Researcher: The target is an acyltransferase from Gammaproteobacteria, possibly just one domain of it: MIKKKTGRLYSYFCYYIFGGVSSARAAGVKVGERCRIYIKDFGSEPFLISIGDNVTITAGVKLITHDGSLSLVRDAQGRRFYYAPIQIGDDVFIGVNSIILPGVTIGREVVVAAGSVVTKDIPSGVVVAGAPAKEIMSFSSWRESKLRFPSECSLQEFDAGEYIEKVRAAIAQQK

The starting design is an 81-residue minibinder: SKKEKRKEALKDFLKSLLEENKEFFDELMEKYSNENYTKEQRKENLDNFIEFLKKEFPDDFTEEDAEKLKKKVDKKIDKIN

A model of the two together, with the target as the first chain:
């Protein structure tokens, strides 16, 4: 129906006008509910990307579904190719400028710290960091350690005001 | 060529938006709209998209194209709510 109109320019138009989830779906990415997507480029194989519910993909994240370096792997039969899907479960946060390699499956309740390079599957319930990304703690321990920070409840009186006022209130409440 | 394919893709995209394909816009608005943006924010986002096009297609996306695109899409944004 609109597949001919879902090219890269259409996905970028959707990103700017409607937001990142709209852009991802227009590009052919499967995206669940309650997601926040802050990238507009999903590469050449967006149909290989699945994103679950309540997932945040922050700015600069690269979701890579093929290995172009195999153009250097040649013999009499020609160059080689590798394509593999990326699957991201529910309740996942992928930090700024992280790179997810082809074939990676990320479970549920996962935090990928900013600047990480994810080369292998990530099981559910962990926080990973680094290049290559490694588990640094459990998701539950990480969550517990963050409950002392300001909440929607503790900041709700600032929701209608200026953003800077909400930020200043939050900082005053942090320890 | 890859450059000619990009130019043709831009041309086809602009034609689709500028030639009053109301079904195209209605489908996009119905299928992909979200309520996180106000009309004013969507208009500012359009300006950012236009700047993106100017940077990506400096030789092929003219100021006349930008003005036509801006006027056309602003009218559609005004109709959302």
């Amino acid at each position: 129906m609109i597949k001919k109109k879902t090219g890269r320019l259409y996905s970028y138009f959707c990103y700017y006008i409607f937001g990142g989830v709209s852009s991802a779906r227009a590009a052919g990415v499967k995206v669940g509910e309650r997601c926040r997507i802050y990238i507009k480029d999903f590469g050449s194989e967006p149909f290989l990307i699945s994103i679950g519910d309540n997932v945040t993909i922050t700015a600069g994240v690269k979701l890579i579904t093929h290995d172009g370096s195999l153009s250097l792997v040649r013999d009499a039969q020609g160059r080689r190719f590798y394509y593999a899907p990326i699957q991201i479960g529910d309740d996942v946060f992928i930090g700024v400028n992280s790179i997810i390699l082809p074939g990676v499956t990320i479970g549920r309740e996962v935090v990928v710290a900013a600047g990480s390079v994810v080369t292998k599957d990530i099981p559910s319930g962990v926080v990973v960091a680094g290049a290559p990304a490694k588990e640094i703690m459990s998701f539950s321990s990480w969550r517990e350690s963050k409950l002392r920070f300001p909440s929607e409840c503790s900041l709700q009186e600032f929701d209608a005001g200026e953003y800077i006022e909400k930020v200043r209130a939050a900082i005053a409440q942090q320890k | 060529s890859k450059k000619e394919k990009r130019k043709e893709a831009l041309k086809d995209f602009l034609k689709s938006l500028l030639e009053e394909n109301k079904e195209f816009f209605d489908e996009l608005m119905e299928k992909y709209s979200n309520e996180n943006y106000t009309k004013e924010q969507r208009k500012e986002n359009l300006d950012n998209f236009i700047e993106f096009l100017k940077k990506e297609f400096p030789d092929d996306f003219t100021e006349e194209d930008a003005e036509k695109l801006k006027k056309k899409v602003d009218k559609k944004i005004d109709k959302i709510n």

Where do they meet?

Modeller: All structures and outcomes here are predictions, with no binding measurements behind them. The binder's helices gather around a helical, largely hydrophobic stretch of the target that includes L9, Y10, Y12, F13, Y16, I17 and F18. The loop after the binder's second helix reaches target S22 and R25.

Researcher: Take L10H+F24V+F57L. Binder L10, in the first helix, grazes target L9. F24, in the second, rests against target K5, and loop residue F57 against target L9.

Modeller: This mutant is predicted to bind more weakly than the start, and its placement is uncertain. Shrinking two aromatic side chains may cost hydrophobic contact, but there is no reliable pose to confirm that.

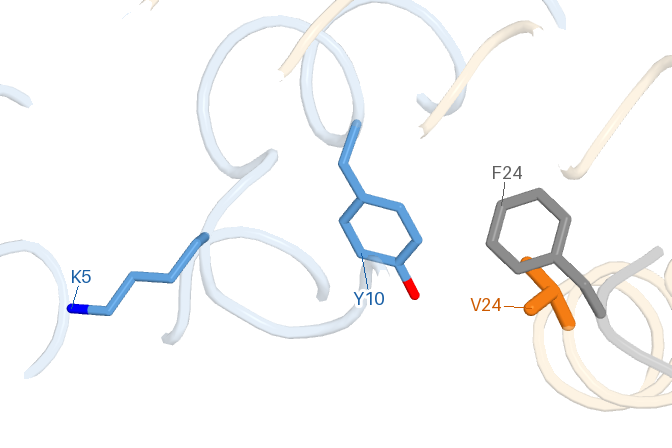
F24V near target K5 and Y10, with the old side chain gray, the new one orange and target residues blue. In every panel, a dashed line is a polar contact in that particular model; the text goes by what most predictions agree on, which may be fewer bonds.

Researcher: What about F49Y+F52E+F57Y? In the binder's third helix, F49 lies against target Y12, F13 and Y16, and F52 against Y12. F57 contacts target L9.

Modeller: The calculation favors it, making it the current lead. All three positions keep their contacts, while Y49 adds a hydrogen bond to the backbone of target L9 and E52 adds one to target Y16. The gain plausibly comes from adding polar bonds without giving up packing.

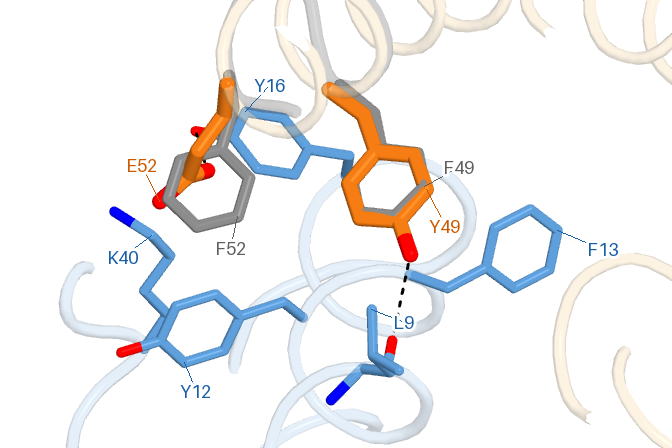
F49Y and F52E with target L9, Y12, F13, Y16 and K40.

Researcher: And L10N+L28F+N34E? Binder L10 brushes target L9, L28 in the second helix meets target F18, and loop residue N34 touches target V21.

Modeller: It is strongly disfavored against the current lead, with no dependable bound arrangement. Asparagine is a poor helix former and phenylalanine needs more room than leucine, but neither can be singled out.

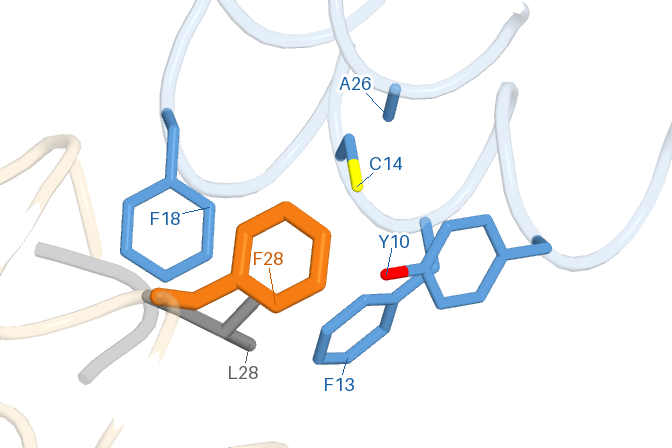
L28F among target Y10, F13, C14, F18 and A26.

Researcher: How does M29D+Y37K fare? Binder M29 contacts target F18, and Y37, in the loop, covers target I17, F18 and G19.

Modeller: It is predicted to bind much worse, and its position on the target is unresolved. Both substitutions put charges where hydrophobic surfaces met, which probably makes burial costly.

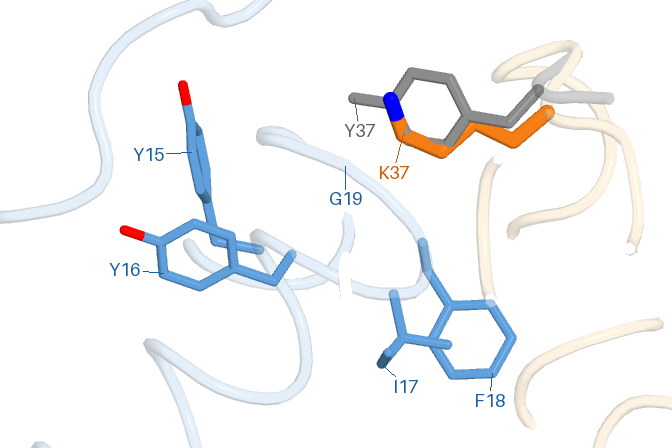
Y37K beside target Y16, I17, F18 and G19.

Researcher: Consider L10A+L17E, both in the binder's first helix. L10 only skims target L9, while L17 leans on target F13.

Modeller: Predicted binding is far weaker, again without a trustworthy pose. A carboxylate is a poor partner for a phenyl ring, and losing two leucines might also loosen the binder's own fold.

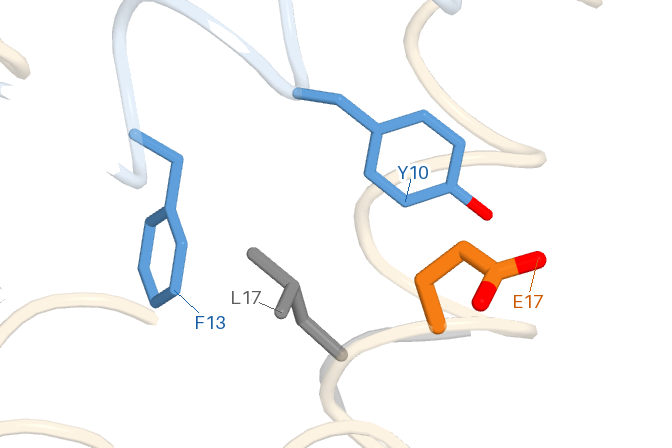
L17E near target Y10 and F13.

Researcher: What of F13P+E27D+L28V? Binder F13 sits against target L9, Y10 and F13. Binder E27 grazes target I2, and L28 meets target F18.

Modeller: The calculation strongly disfavors it and settles on no clear complex. Proline removes a well-connected ring and tends to break a helix, while aspartate and valine also suit helices less well than the residues they replace.

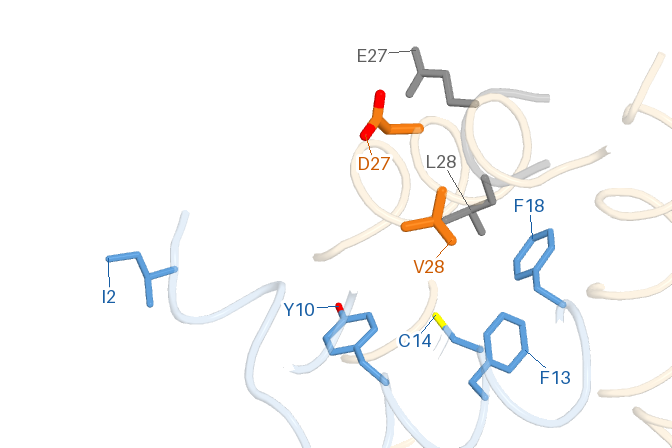
L28V and E27D with target I2, Y10, F13, C14 and F18.

Researcher: Now L28H+E30K+N34E. Binder L28 touches target F18, E30 has no consistent target partner, and N34 touches target V21.

Modeller: This one is predicted to bind more tightly and becomes the current lead. H28 stays against target F18 and hydrogen-bonds to target Y10, and binder F24 now reaches F18 too. E34 keeps the V21 contact, and K30 still has no partner. Histidine's combination of a flat ring and polar nitrogens may explain the gain, though it is not tested alone.

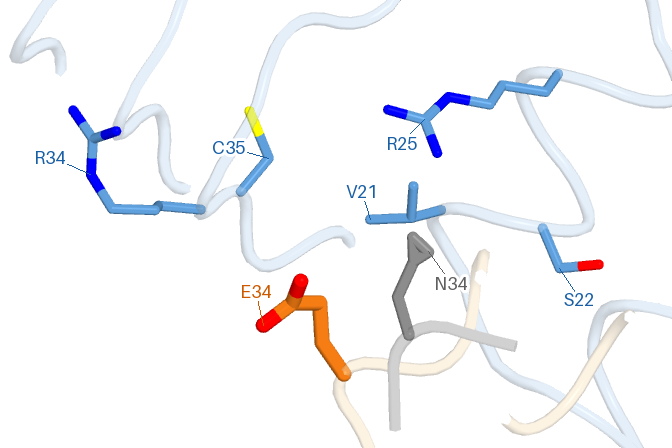
N34E near target V21, S22, R25, R34 and C35.

Researcher: What does F13V+L17M do? Binder F13 spans target L9, Y10 and F13, and binder L17 also contacts target F13.

Modeller: It is predicted to bind far more weakly. M17 preserves its contact, but V13 reaches only target L9, and binder H28 loses its bond to target Y10. Valine seems too small to span this patch, so hydrophobicity alone may not suffice.

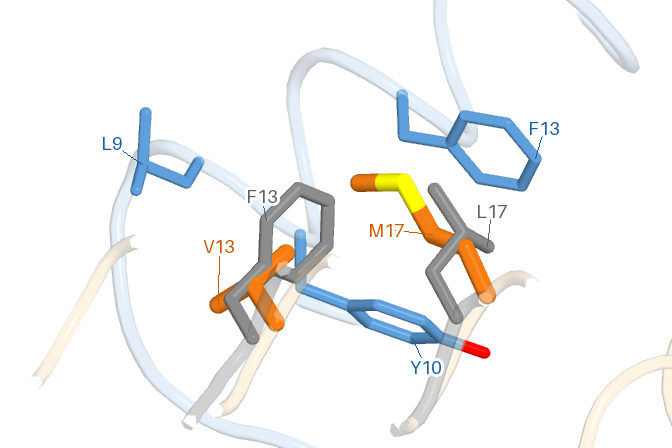
F13V and L17M facing target L9, Y10 and F13.

Researcher: And H28W+Y37W+Y49L? Binder H28 bonds to target Y10 and touches F18. Y37 now only brushes target I17. Y49 bonds to the target L9 backbone and lies against Y12, F13 and Y16.

Modeller: The mutant is heavily disfavored. W28 and W37 both touch target F18 and L49 keeps its packing, but the hydrogen bonds from positions 28 and 49 vanish. The binder also shifts, with M29 leaving target F18 and Y32 leaving target S22 and R25. The tryptophans may be crowding it out of place.

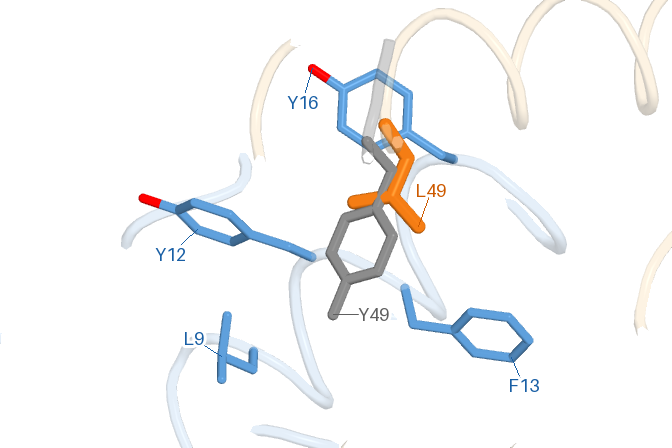
Y49L with target L9, Y12, F13 and Y16.

Researcher: Take Y32L+S33G, in the binder's loop. Y32 rests on target S22 and R25, and S33 makes no lasting contact.

Modeller: It is predicted to bind much more tightly and takes over as the current lead. L32 turns to target F18, and G33 lightly touches target V21 and C35. The binder's K31 backbone now bonds to target R25, while its E34 contacts target R36 and forms a backbone-to-backbone hydrogen bond with target C35. A smaller side chain followed by a flexible glycine probably lets the loop settle against the target's own loop.

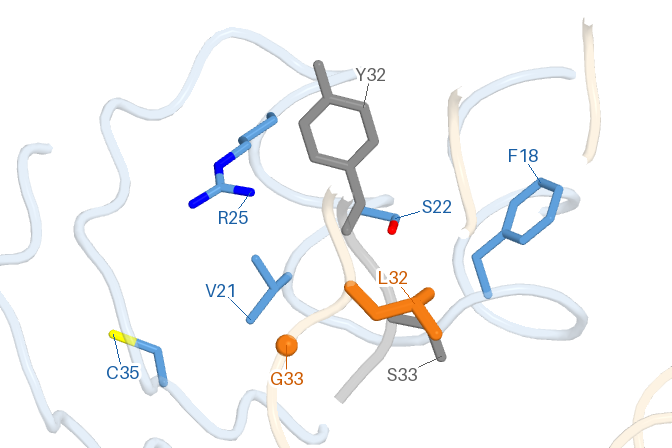
Y32L and S33G with target F18, V21, S22, R25 and C35.

Researcher: What about E34W+E35M+E52V? Besides its backbone bond, binder E34 now touches target R34 and forms a salt bridge with R36. Binder E35 touches target G19, R36 and Y38 and bonds to the backbone of G20, V21 and I37. Binder E52 lies along target Y12 and Y16, bonding to Y16 and pairing with K40.

Modeller: Predicted binding is much worse. W34 and M35 retain some contact and V52 just grazes target Y16, but the hydrogen bonds and salt bridges at all three positions disappear. Hydrophobic side chains apparently cannot replace carboxylates facing basic residues and backbone amides.

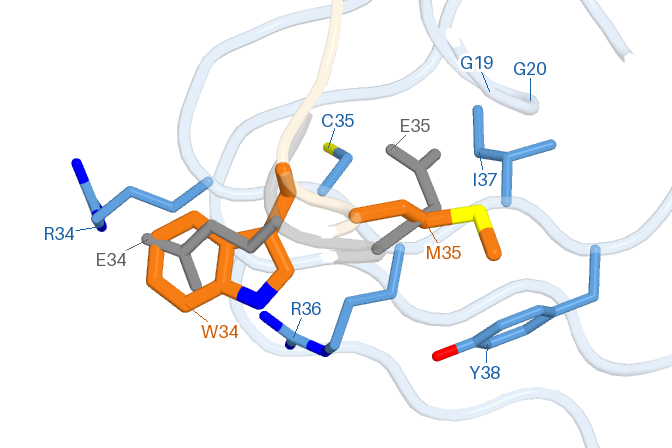
E35M and E34W beside target G19, G20, R34, C35, R36, I37 and Y38.

Researcher: Then E34D+R42K? Binder E34 pairs with target R36, and R42, in the third helix, bonds to the target I17 backbone.

Modeller: The calculation disfavors it. K42 keeps its bond and D34 keeps the backbone link to target C35, but the salt bridge goes. Binder E35 also loses its hold on target R36 and I37, and binder V73 loses contact with target I17. Aspartate has the same charge as glutamate but may lack the reach.

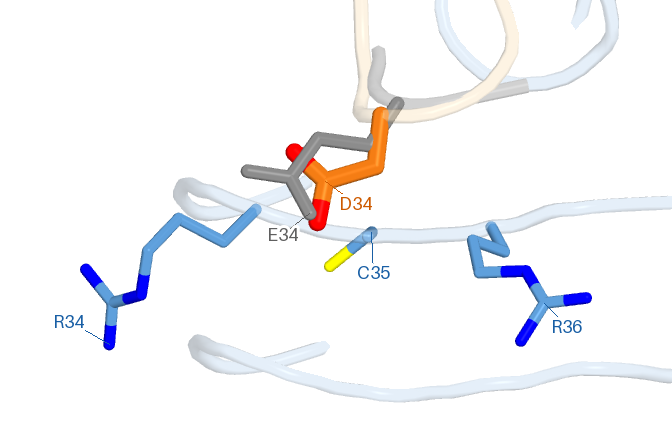
E34D with target R34, C35 and R36.

Researcher: How about Y37F+Y49L+E52R? Binder Y37 touches target G19, Y49 bonds to the target L9 backbone amid aromatic neighbors, and E52 engages target Y12, Y16 and K40.

Modeller: It is predicted to bind far worse, with no reliable docking. Leucine cannot supply tyrosine's hydrogen bond, and arginine could repel target K40, though both explanations are tentative.

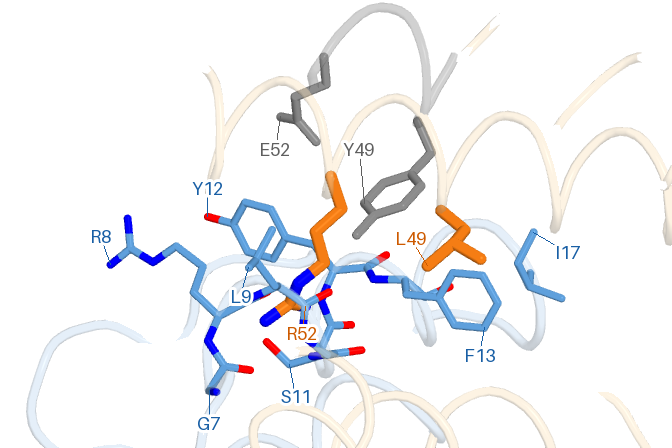
Y49L and E52R laid onto the earlier design's pose, with target residues including L9, Y12, F13 and I17.

Researcher: And G33Y+L46W? Binder G33 skims target V21 and C35, and L46, in the third helix, meets target I17.

Modeller: This mutant is strongly disfavored, and where it would sit is unclear. Both substitutions add considerable bulk. Tyrosine might prevent the loop's close approach, and tryptophan might not fit beside target I17.

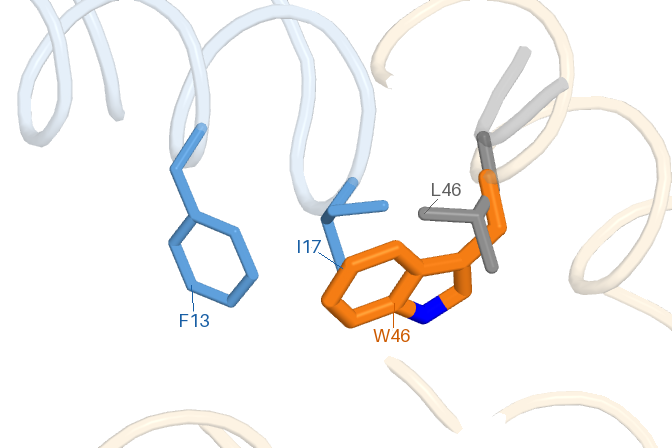
L46W near target F13 and I17.

Researcher: What happens with F13H+F25V+N48D? Binder F13 contacts target T6, L9, Y10 and F13, binder F25 contacts target F18, and N48 contacts target Y16.

Modeller: It is predicted to bind more weakly. H13 holds target L9 and F13 but loses T6 and Y10, and V25 hardly reaches target F18. D48 stays on target Y16, and binder F24 picks up target K5. Thinner hydrophobic coverage is the likely cost.

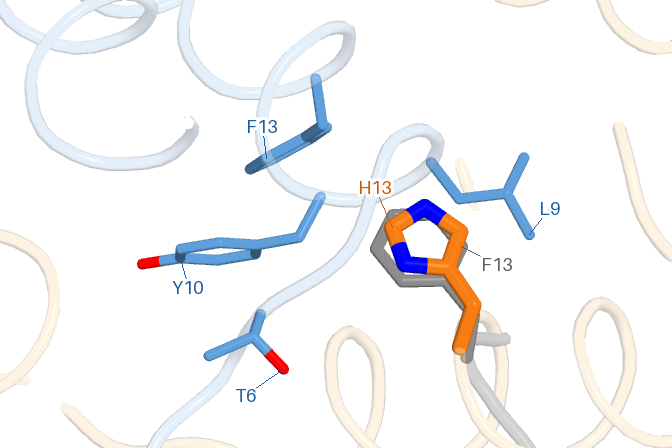
F13H with target T6, L9, Y10 and F13.

Researcher: Consider L17R+L32E+E35D. Binder L17 meets target F13, L32 meets target F18, and E35 bonds to the backbone of target G20, V21 and I37.

Modeller: Predicted binding becomes far weaker. R17 lies against target Y10 and F13, but E32 leaves F18 and sits near the like-charged target E33. D35 keeps only its backbone bond to G20, and binder E34 loses its salt bridge. Repulsion and a shortened side chain probably unsettle the loop together.

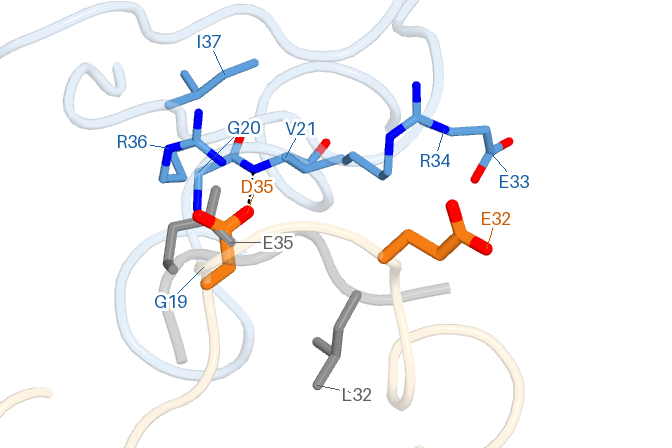
E35D and L32E with target G19, G20, V21, E33, R34, R36 and I37.

Researcher: What of E34D+E35R+Y49F? Binder E34 bonds to target C35 and R36, E35 to the backbone of target G20, V21 and I37, and Y49 to that of target L9.

Modeller: The calculation disfavors it by a wide margin. D34 takes over the backbone bonds to target G20 and I37, while R35 touches only target Y38. F49 keeps its packing without the hydrogen bond, and binder E52 loses its pairing with target K40. New contacts from binder S16 to target K5 and binder H28 to target C14 do not compensate. That D34 moves in suggests this backbone pocket prefers a carboxylate.

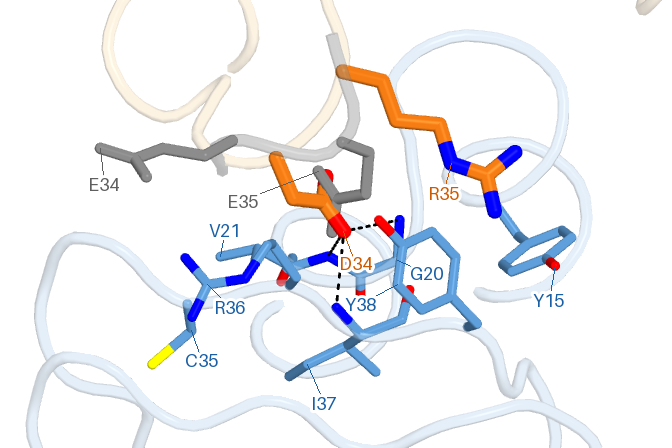
E34D and E35R with target G20, V21, C35, R36, I37 and Y38.

Researcher: Which design comes out best overall?

Modeller: The one carrying L28H+E30K+Y32L+S33G+N34E+F49Y+F52E+F57Y. It is predicted to bind far more tightly than the start, with a confidently modelled interface: SKKEKRKEALKDFLKSLLEENKEFFDEHMKKLGEENYTKEQRKENLDNYIEELKKEYPDDFTEEDAEKLKKKVDKKIDKIN

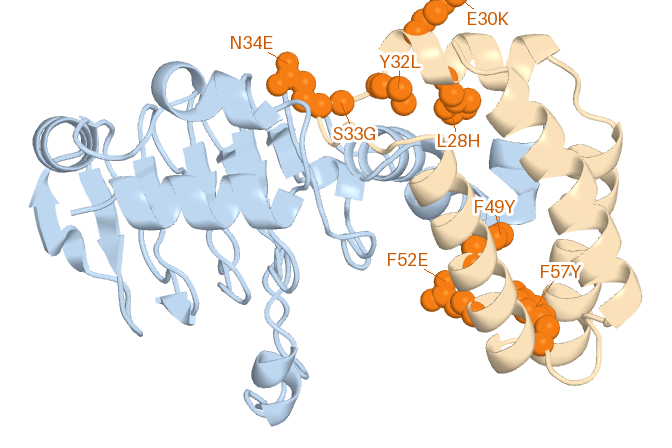
The final complex, with the target pale blue, the binder pale orange and side chains that differ from the start as orange spheres.

Researcher: So what does this target want from a binder?

Modeller: Substitutions always come in groups here, so single-position lessons are inferences. The predictions favor hydrophobic cover over the target's helical patch: a large ring at binder 13 across target L9, Y10 and F13, leucines at 17 and 46 against target F13 and I17, and F24, F25, M29 and L32 around target F18. They also favor rings that can hydrogen-bond, with H28 reaching target Y10 and Y49 the target L9 backbone.

At the polar edge, they favor glycine at binder 33 and full-length glutamates: E34 for target R36, E35 for the backbone of target G20, V21 and I37, and E52 for target Y16 and K40. They disfavor mutants that shorten, neutralize or reverse those acids, shrink the aromatic contacts, put charge against the hydrophobic patch, or add tryptophan bulk at binder 28, 37 or 46.